The target is coenzyme PQQ synthesis protein D (PqqD) from Lachnospiraceae.

Target sequence: MLVKRIRLKPGYVLLEMGGEFNIFSEADKMNGSLVCMPSINELGIALWALMEKGVDCEGLIRYTMERNGIDEEEAELDVGEFLAKLIHAGIVDCDK

Starting antibody Fv, with each chain numbered sequentially: VH: QVQLQESGPGLVAPSQSLSITCTVSGFSLTIYGVNWVRQPPGKGLEWLGMINSSGRTYYNSALKSRLSISKDNSKSQVFLKMNSLHTDDTARYYCARRELLVLDYWGQGTTLTVSS VL: DIVLTQSPASLSASVGETVTITCRASGNLEGILAWYQQKQGKSPQLLVYYAKVLADGVPSRFSGSGSGTQYSLKINSLQPEDFGSYYCQHAEGYISTFGGGTKLEIK

A model of the two together, with the target as the first chain:
Amino acid sequence: MLVKRIRLKPGYVLLEMGGEFNIFSEADKMNGSLVCMPSINELGIALWALMEKGVDCEGLIRYTMERNGIDEEEAELDVGEFLAKLIHAGIVDCDK
Amino acid sequence: QVQLQESGPGLVAPSQSLSITCTVSGFSLTIYGVNWVRQPPGKGLEWLGMINSSGRTYYNSALKSRLSISKDNSKSQVFLKMNSLHTDDTARYYCARRELLVLDYWGQGTTLTVSS
Amino acid sequence: DIVLTQSPASLSASVGETVTITCRASGNLEGILAWYQQKQGKSPQLLVYYAKVLADGVPSRFSGSGSGTQYSLKINSLQPEDFGSYYCQHAEGYISTFGGGTKLEIK
């Protein structure tokens, strides 16, 4: 498995502003600066909450399967796209 | 241990059809999709298509009219068929497993030569 | 359909040099980019995924970077075993696209 362990980096929060959910650095929040991160959909909100609880990639995939009524590969695709964006943005760490 | 192995005819005449088999072990075709990629001699990689875990197929739009991918989950086999062969179809043909958004395991490839 | 353009198409370098190869996309990849190494006569092998995460067993002299439409693979302190071809790859769902490749030769 390519992604064995994932962790949200400390200092990032998910906040609702204007009816949309966005990810903010706590430093940006304190300074009043908005860091424009990719918008996050309802699945992403749920996956974020699970990552805050320490759920691993396999757990995110199983959750997505159940939530969306899709098979493992389709769920893996959705979770993979979500993780790719957050890892690329430096918000999530990926262990080997 | 994850393994993929391609087998095919080696030499085929123009206008005939190609059939290549990918035999997999160490994972289930009901969980992972398999991709086909070819490489002409001295040239780059060209994605041909894939079959996902549920049996749905996706193809390179430029080649779609000539390609057909199928599988037999119980035999752990994926099949690539290509019709109306030209000499330009001479290449090494690989099958590879998809995980997440990448191709993590590749077969050794099998060479197809299209020649009179 | 996303088109990936690699540059240079080929380059020669000496052992110990640092080289950088690039992959330019026709649209925003959002970090969904992988790099593969193919040694002469061998199958491709995954080097980097998610633009910057090294695959298992890949030496730390390899690094991936970039964002949006421009991505790079850097090889520090080039070793004899690094010669070969390098390909970038992007996926849109189940559909994959490869760059044209970069051939790295010993000078």
């Amino acid at each position: 498995m390519l992604v064995k362990r994932i962790r949200l980096k400390p200092g990032y929060v998910l906040l609702e502003m204007g009816g949309e959910f966005n990810i903010f650095s706590e430093a940006d929040k304190m300074n009043g600066s908005l860091v424009c991160m990719p918008s996050i959909n309802e699945l992403g909100i749920a996956l974020w909450a699970l990552m805050e609880k320490g759920v691993d990639c396999e757990g995110l995939i199983r959750y997505t399967m159940e939530r969306n009524g899709i098979d493992e590969e389709e769920a893996e695709l959705d979770v993979g796209e979500f993780l790719a964006k957050l890892i690329h943005a430096g918000i999530v760490d990926c262990d080997k | 241990q994850v393994q993929l192995q391609e087998s095919g005819p080696g030499l085929v005449a123009p206008s005939q059809s190609l059939s290549i088999t990918c035999t997999v072990s160490g994972f289930s075709l009901t969980i992972y999709g398999v991709n086909w990629v070819r490489q002409p001699p001295g040239k780059g990689l060209e994605w041909l298509g894939m079959i996902n875990s549920s049996g749905r197929t996706y193809y390179n739009s430029a080649l779609k009219s000539r390609l057909s991918i199928s599988k037999d989950n119980s035999k752990s086999q994926v099949f690539l068929k290509m019709n109306s062969l030209h000499t330009d179809d001479t290449a090494r043909y690989y099958c590879a497993r998809r995980e997440l958004l990448v191709l993590d395991y590749w077969g050794q490839g099998t060479t197809l030569t299209v020649s009179s | 359909d996303i088109v990936l353009t690699q540059s240079p198409a080929s380059l020669s370098a000496s052992v110990g040099e640092t080289v950088t190869i690039t992959c330019r996309a026709s649209g925003n990849l959002e970090g969904i980019l992988a790099w593969y190494q193919q040694k002469q006569g061998k199958s491709p092998q995954l080097l980097v995924y998610y633009a910057k995460v090294l695959a298992d067993g890949v030496p730390s002299r390899f690094s991936g970077s970039g964002s949006g439409t421009q991505y790079s693979l850097k090889i520090n302190s080039l070793q004899p075993e690094d010669f070969g071809s390098y390909y970038c790859q992007h996926a849109e769902g189940y559909i994959s696209t490869f760059g044209g490749g970069t051939k790295l030769e010993i000078k």

All structures and binding effects described here are predicted by computation, and none has been measured in a laboratory.

## Trial 1: Heavy 99 and 101

What happens on mutating heavy Glu99 to Leu and heavy Leu101 to Ser?

Result: The pair is predicted to be tolerated, without a gain, so the starting design stays. Leu99 avoids a like charge at target Glu76 and touches target Val3, but gives up a hydrogen bond to the backbone of target Leu2. Ser101 loses the contact with target Glu81. The binder shifts, and the gains and losses may cancel.

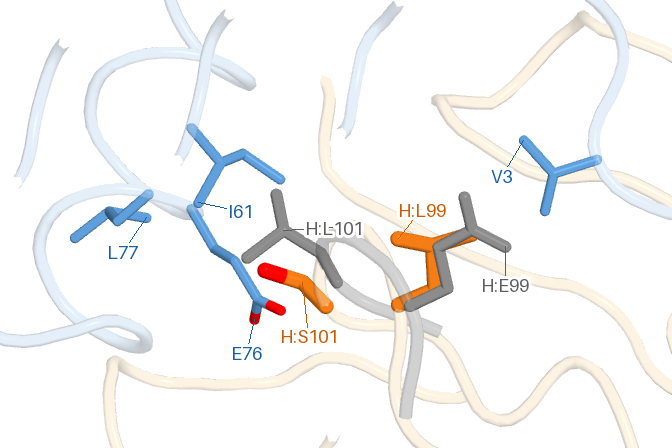
Heavy Glu99 to Leu and Leu101 to Ser, with the old binder overlaid on the new pose, old side chains gray, new ones orange, and target Val3, Ile61, Glu76 and Leu77 blue. The close-ups each come from a single predicted structure, whose polar contacts are dashed; some don't hold up in repeat predictions, and the text doesn't count them.

## Trial 2: Heavy 54

How does heavy Ser54 to Tyr fare?

Result: Predicted affinity is much lower. Ser54 only grazes target Asp71, and the variant cannot be placed reliably on the target. One possibility is that changing this position disturbs neighboring heavy Ser53, which hydrogen-bonds to target Asp71 and Glu73.

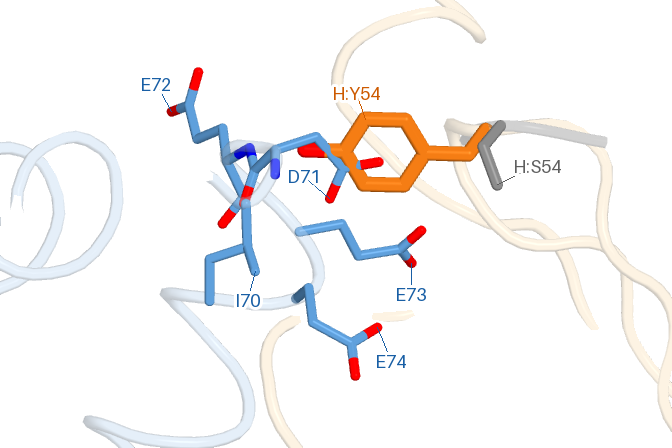
Heavy Ser54 to Tyr, overlaid on the earlier pose beside target Asp71, Glu72 and Glu73.

## Trial 3: Heavy 98 and light 50

What comes of heavy Arg98 to Gln with light Tyr50 to Phe?

Result: The combination is expected to hurt. It removes the charge that pairs Arg98 with target Glu73 and Glu76, and the hydroxyl that can bond Tyr50 to the backbone of target Gly80. With two mutations and no dependable model of the complex, the cause stays open.

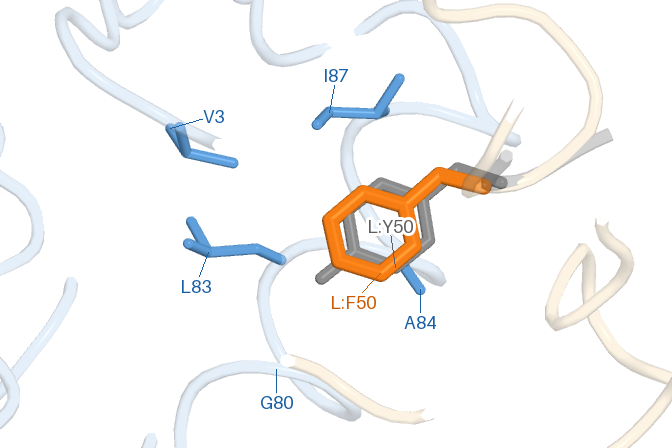
Light Tyr50 to Phe near target Gly80, Ala84 and Ile87.

## Trial 4: Heavy 54 and light 31

What about heavy Ser54 to Pro with light Gly31 to Asn?

Result: This is predicted to be very damaging. The original residues only brush target Asp71 and His88, respectively, and the variant's placement is uncertain. Adding proline and removing glycine both restrict the backbone, so either loop might change shape.

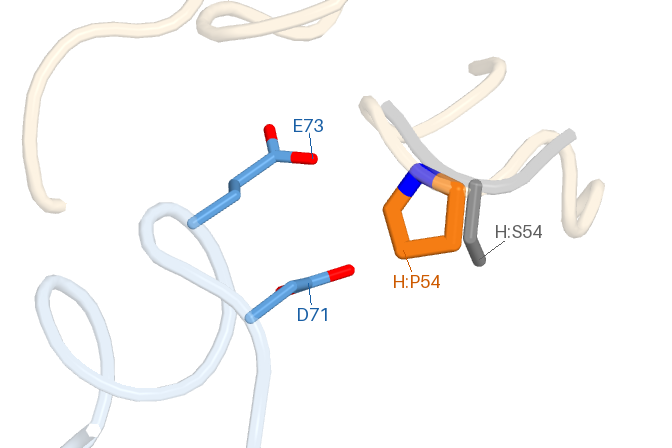
Heavy Ser54 to Pro, overlaid on the earlier pose beside target Asp71 and Glu73.

## Trial 5: Light 51 and 93

What do light Ala51 to Asp and light Gly93 to Arg do together?

Result: Predicted affinity is much higher, making this the best design so far. Both original residues hardly reach the target. Now Asp51 hydrogen-bonds to target His88, while Arg93 lies against target Leu77 and forms salt bridges with Glu74, Asp78 and Glu81. A long, positive side chain suits that acidic helix, but this trial cannot divide the credit between the mutations.

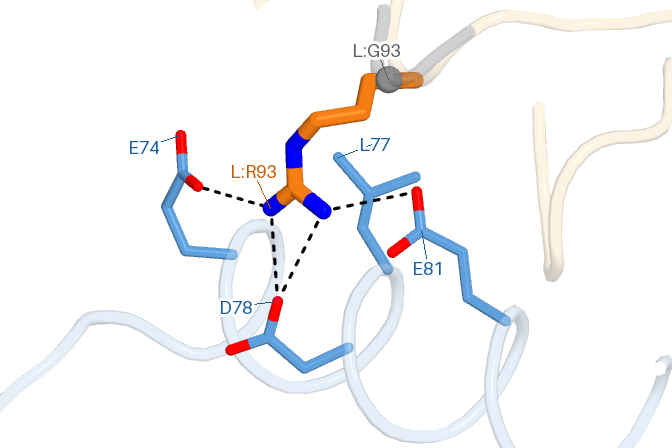
Light Gly93 to Arg beside target Glu74, Leu77, Asp78 and Glu81.

## Trial 6: Light 94

What is the effect of light Tyr94 to Phe?

Result: It is expected to hurt badly, so Tyr94 stays. The ring still rests on target Glu73 and Leu77, but both the hydrogen bond and the packing with Glu74 disappear. The hydroxyl probably makes tyrosine a better match for this acidic surface.

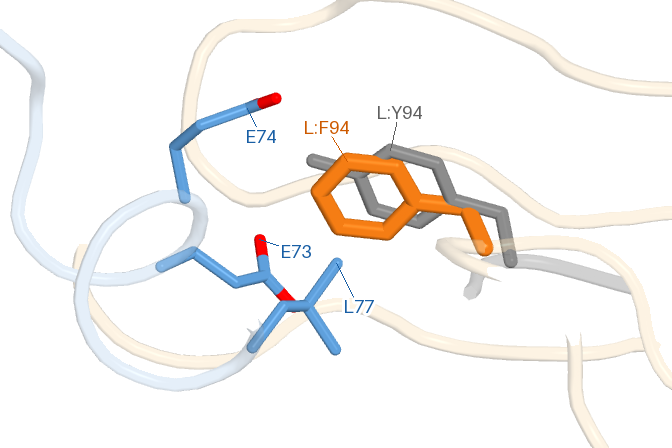
Light Tyr94 to Phe against target Glu73, Glu74 and Leu77.

## Trial 7: Heavy 31 and 102

How does the design respond to heavy Ile31 to Lys and heavy Val102 to Leu?

Result: Predicted affinity barely moves, and neither mutation is kept. From positions that scarcely touch the target, Lys31 gains a salt bridge with target Glu72 and Leu102 reaches target Leu2. The added contacts do not explain the flat outcome, although exposed salt bridges often contribute little.

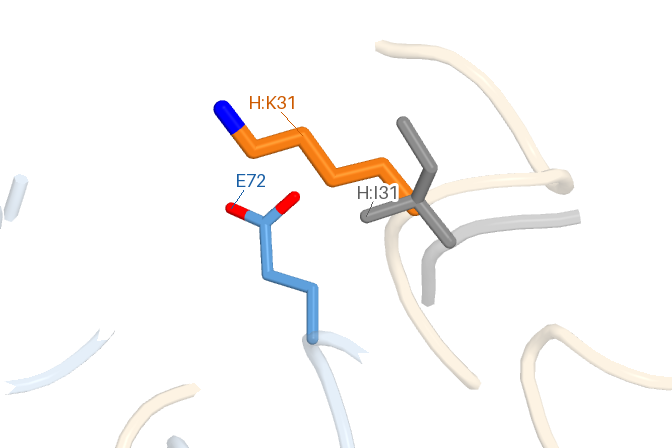
Heavy Ile31 to Lys next to target Glu72.

## Trial 8: Heavy 104

What follows from heavy Asp104 to Met?

Result: The mutation is predicted to be advantageous and is carried forward. Both side chains sit against target Leu2, but nonpolar methionine is plausibly a better partner for leucine than charged aspartate. Elsewhere, heavy Tyr32 gains a hydrogen bond to target Glu72 and contact with Glu76.

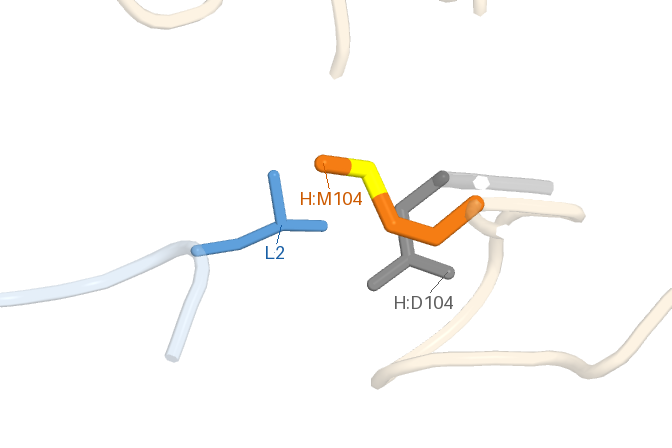
Heavy Asp104 to Met beside target Leu2.

## Trial 9: Heavy 32 and light 93

What if heavy Tyr32 to Lys is combined with light Arg93 to Gly?

Result: The pair is predicted to be neutral and is not adopted. Lys32 trades hydrogen bonds with target Glu72 and Glu76 for a salt bridge to Glu76, while heavy Arg98 loses its own bridge there. Gly93 gives up all the salt bridges of light Arg93. Either lysine compensates, or those bridges matter less than they appear to.

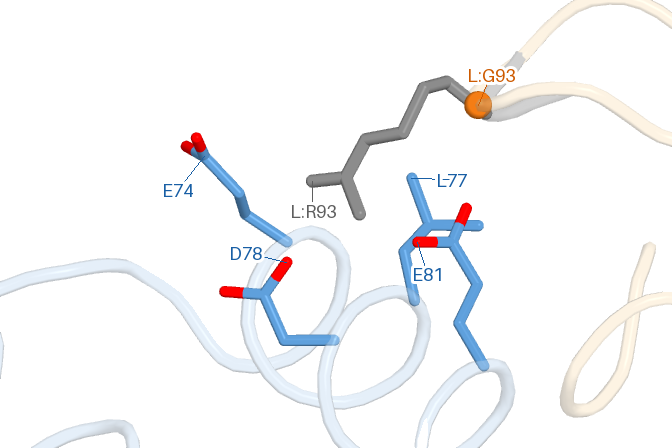
Light Arg93 to Gly near target Glu74, Leu77, Asp78 and Glu81.

## Trial 10: Heavy 98 and light 55

How do heavy Arg98 to Leu and light Ala55 to Glu fare?

Result: Together they are expected to help, and both join the best design so far. Leu98 gives up salt bridges to target Glu73 and Glu76 and makes little contact. Glu55 forms a salt bridge with target Lys96, where alanine has no steady partner. That new bridge may drive the gain, but neither mutation is tested alone.

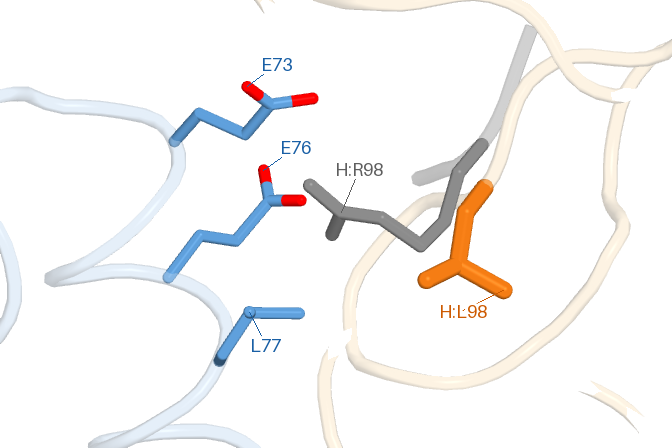
Heavy Arg98 to Leu near target Glu73, Glu76 and Leu77.

## Trial 11: Light 49 and 50

What happens with light Tyr49 to Thr and light Tyr50 to Ser?

Result: Predicted affinity falls sharply, and both tyrosines stay. Tyr49 rests on target Leu2 and hydrogen-bonds to its backbone, whereas Thr49 makes no lasting contact. Ser50 keeps target Ala84 and Ile87 but loses Leu83. The short side chains probably cannot cover the nonpolar surface that the rings do.

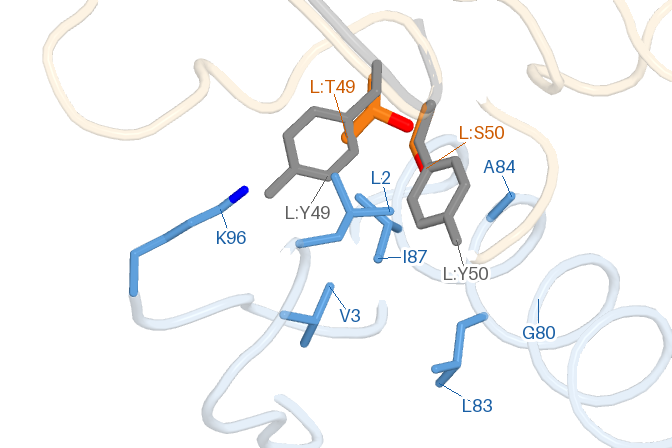
Light Tyr49 to Thr and Tyr50 to Ser near target Leu2, Leu83, Ala84 and Ile87.

## Trial 12: Heavy 33 and 102

What do heavy Gly33 to Asp and heavy Val102 to Met bring?

Result: They are predicted to be strongly damaging and are dropped. The Gly33 backbone hydrogen-bonds to target Glu73, while Asp33 loses that bond and sets a negative charge beside it. Heavy Tyr32 also loses contacts. Since Met102 touches target Leu2 as valine does, repulsion at Asp33 is the likelier cause.

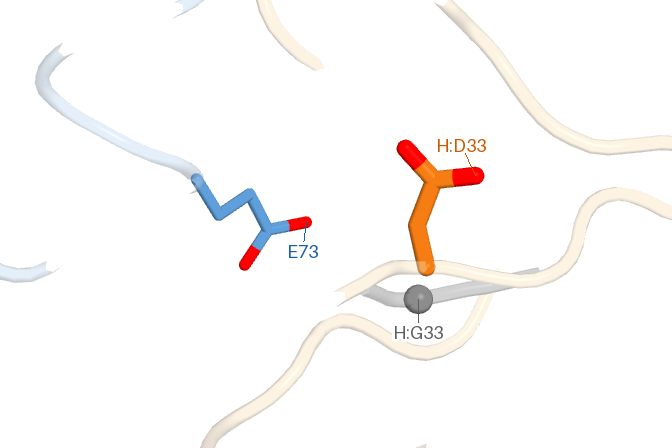
Heavy Gly33 to Asp beside target Glu73.

## Trial 13: Light 93

What does light Arg93 to Gly do on its own?

Result: It is predicted to be tolerated, and with no gain, Arg93 stays. The salt bridges to target Glu74, Asp78 and Glu81 vanish, leaving only a slight touch on Leu77. However convincing those bridges look, they seem dispensable in this design.

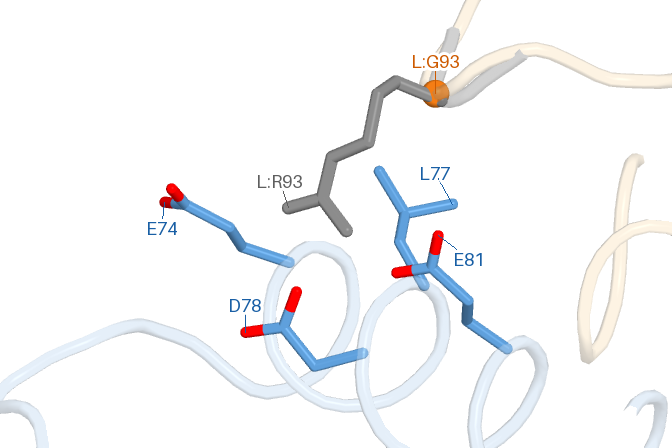
Light Arg93 to Gly facing target Glu74, Leu77, Asp78 and Glu81.

## Trial 14: Light 56

How about light Asp56 to Tyr?

Result: Predicted affinity is essentially unchanged, so Asp56 remains. Either side chain lies against target Lys96, which suggests that this contact does not depend on a negative charge.

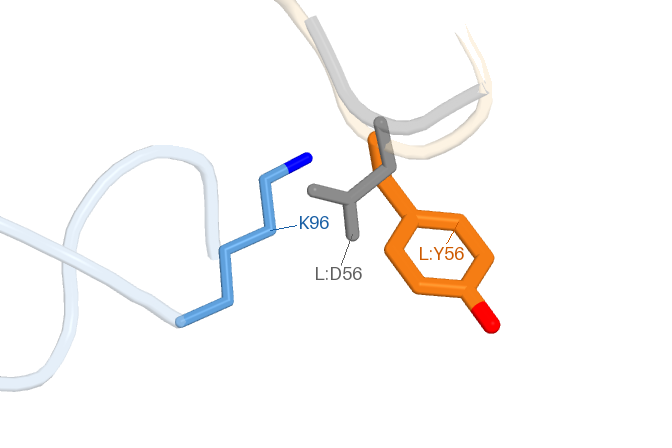
Light Asp56 to Tyr next to target Lys96.

## Trial 15: Light 49 and 93

What comes of light Tyr49 to Met with light Arg93 to Val?

Result: The pair is expected to hurt greatly and is set aside. Met49 touches target Leu2 and Val3 but loses the hydrogen bond to the Leu2 backbone. Val93 loses the salt bridges to the acidic helix. Because glycine is tolerated at light 93, losing Tyr49 is the stronger suspect, though valine could carry its own cost.

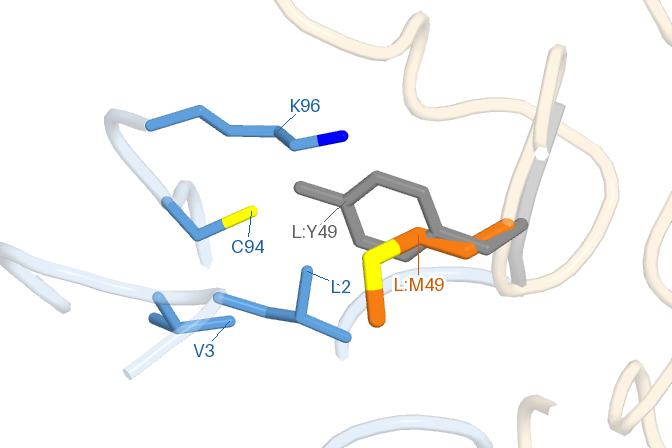
Light Tyr49 to Met among target Leu2, Val3, Cys94 and Lys96.

## Trial 16: Light 31 and 32

What is the effect of light Gly31 to Leu with light Ile32 to Gly?

Result: Predicted affinity is far lower, and neither is kept. Leu31 reaches target Glu81 and Ala84, while Gly32 gives up the isoleucine's contact with Glu81. Nearby, light Glu30 loses its salt bridge to target Lys85. Moving the bulk along by one position may reshape the loop.

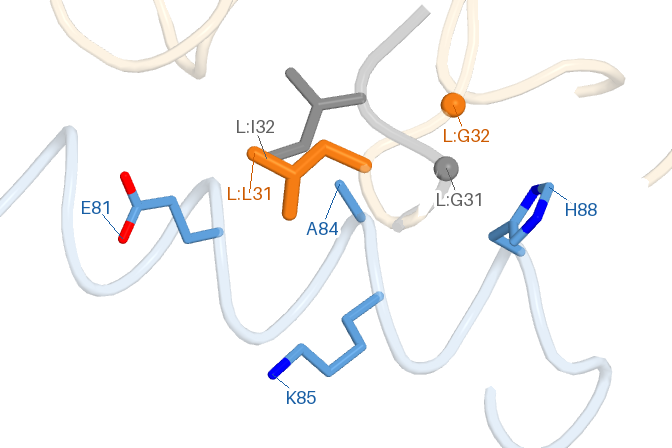
Light Gly31 to Leu and Ile32 to Gly near target Glu81, Ala84, Lys85 and His88.

## Trial 17: Light 55

How does light Glu55 to Asp compare?

Result: The swap is predicted to be neutral, leaving Glu55 in place. The shorter acid still forms a salt bridge with target Lys96, so the exact side-chain length seems unimportant.

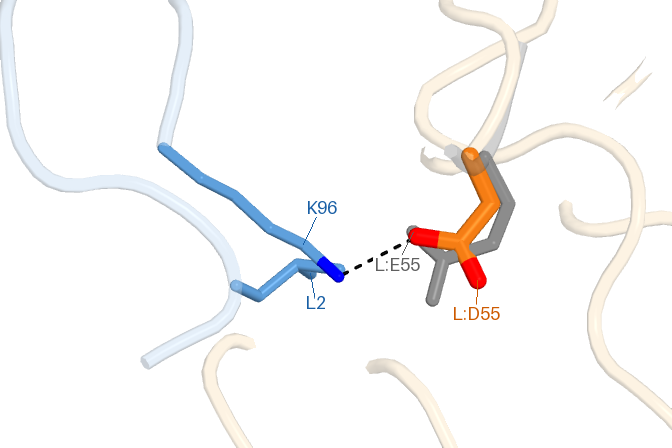
Light Glu55 to Asp near target Leu2 and Lys96.

## Trial 18: Light 51

What happens on mutating light Asp51 to Ala?

Result: Little change in affinity is predicted, and Asp51 is retained. Alanine loses the hydrogen bond and most of the contact with target His88. Each mutation from trial 5 can therefore be undone singly at little predicted cost. Perhaps either suffices, or later mutations compensate; the contacts do not settle it.

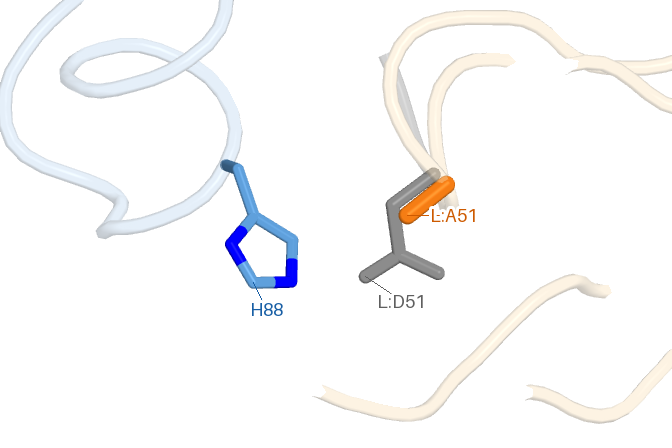
Light Asp51 to Ala beside target His88.

## The best design

The best design overall comes from trial 10, and its predicted affinity is much higher than that of the start. It carries heavy Arg98 to Leu and Asp104 to Met, plus light Ala51 to Asp, Ala55 to Glu and Gly93 to Arg. Its interface is modelled with confidence.

Final sequence: VH: QVQLQESGPGLVAPSQSLSITCTVSGFSLTIYGVNWVRQPPGKGLEWLGMINSSGRTYYNSALKSRLSISKDNSKSQVFLKMNSLHTDDTARYYCARLELLVLMYWGQGTTLTVSS VL: DIVLTQSPASLSASVGETVTITCRASGNLEGILAWYQQKQGKSPQLLVYYDKVLEDGVPSRFSGSGSGTQYSLKINSLQPEDFGSYYCQHAERYISTFGGGTKLEIK

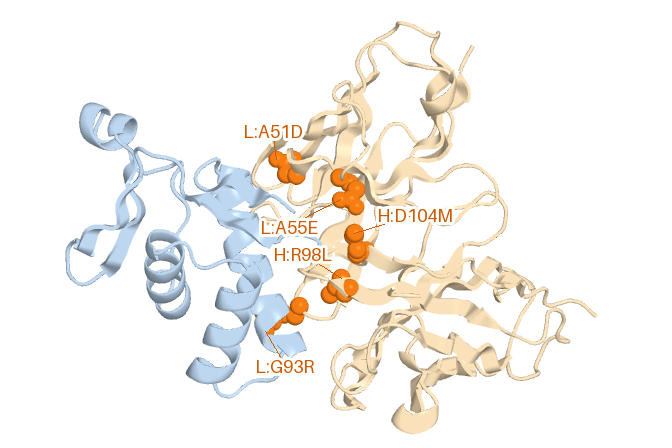
The final complex, with the target pale blue, the binder pale orange and side chains that differ from the start as orange spheres.

## What this target wants

Around target Leu2, the predictions favor nonpolar cover from methionine at heavy 104, and tyrosine at light 49, which also bonds to the target backbone. Light Tyr50 extends that cover over target Leu83, Ala84 and Ile87, though the evidence for both tyrosines comes from paired mutations.

Along the acidic helix, they favor tyrosine over phenylalanine at light 94, even though its bond to target Glu74 is not seen in the final model. They also favor the small heavy residues Gly33, Ser53 and Ser54 near target Asp71 and Glu73. Positive charge is not automatically rewarded: lysine at heavy 31 or 32 brings no gain in the pairs tried, and heavy 98 can be leucine.

Near target Lys96, either acid at light 55 is predicted to serve. Light Asp51 and Arg93 are favored as a pair, although neither appears essential alone.

The predictions argue against tyrosine at heavy 54 and, less directly, against proline there, an acid at heavy 33, larger residues at light 31, and replacing light Tyr49.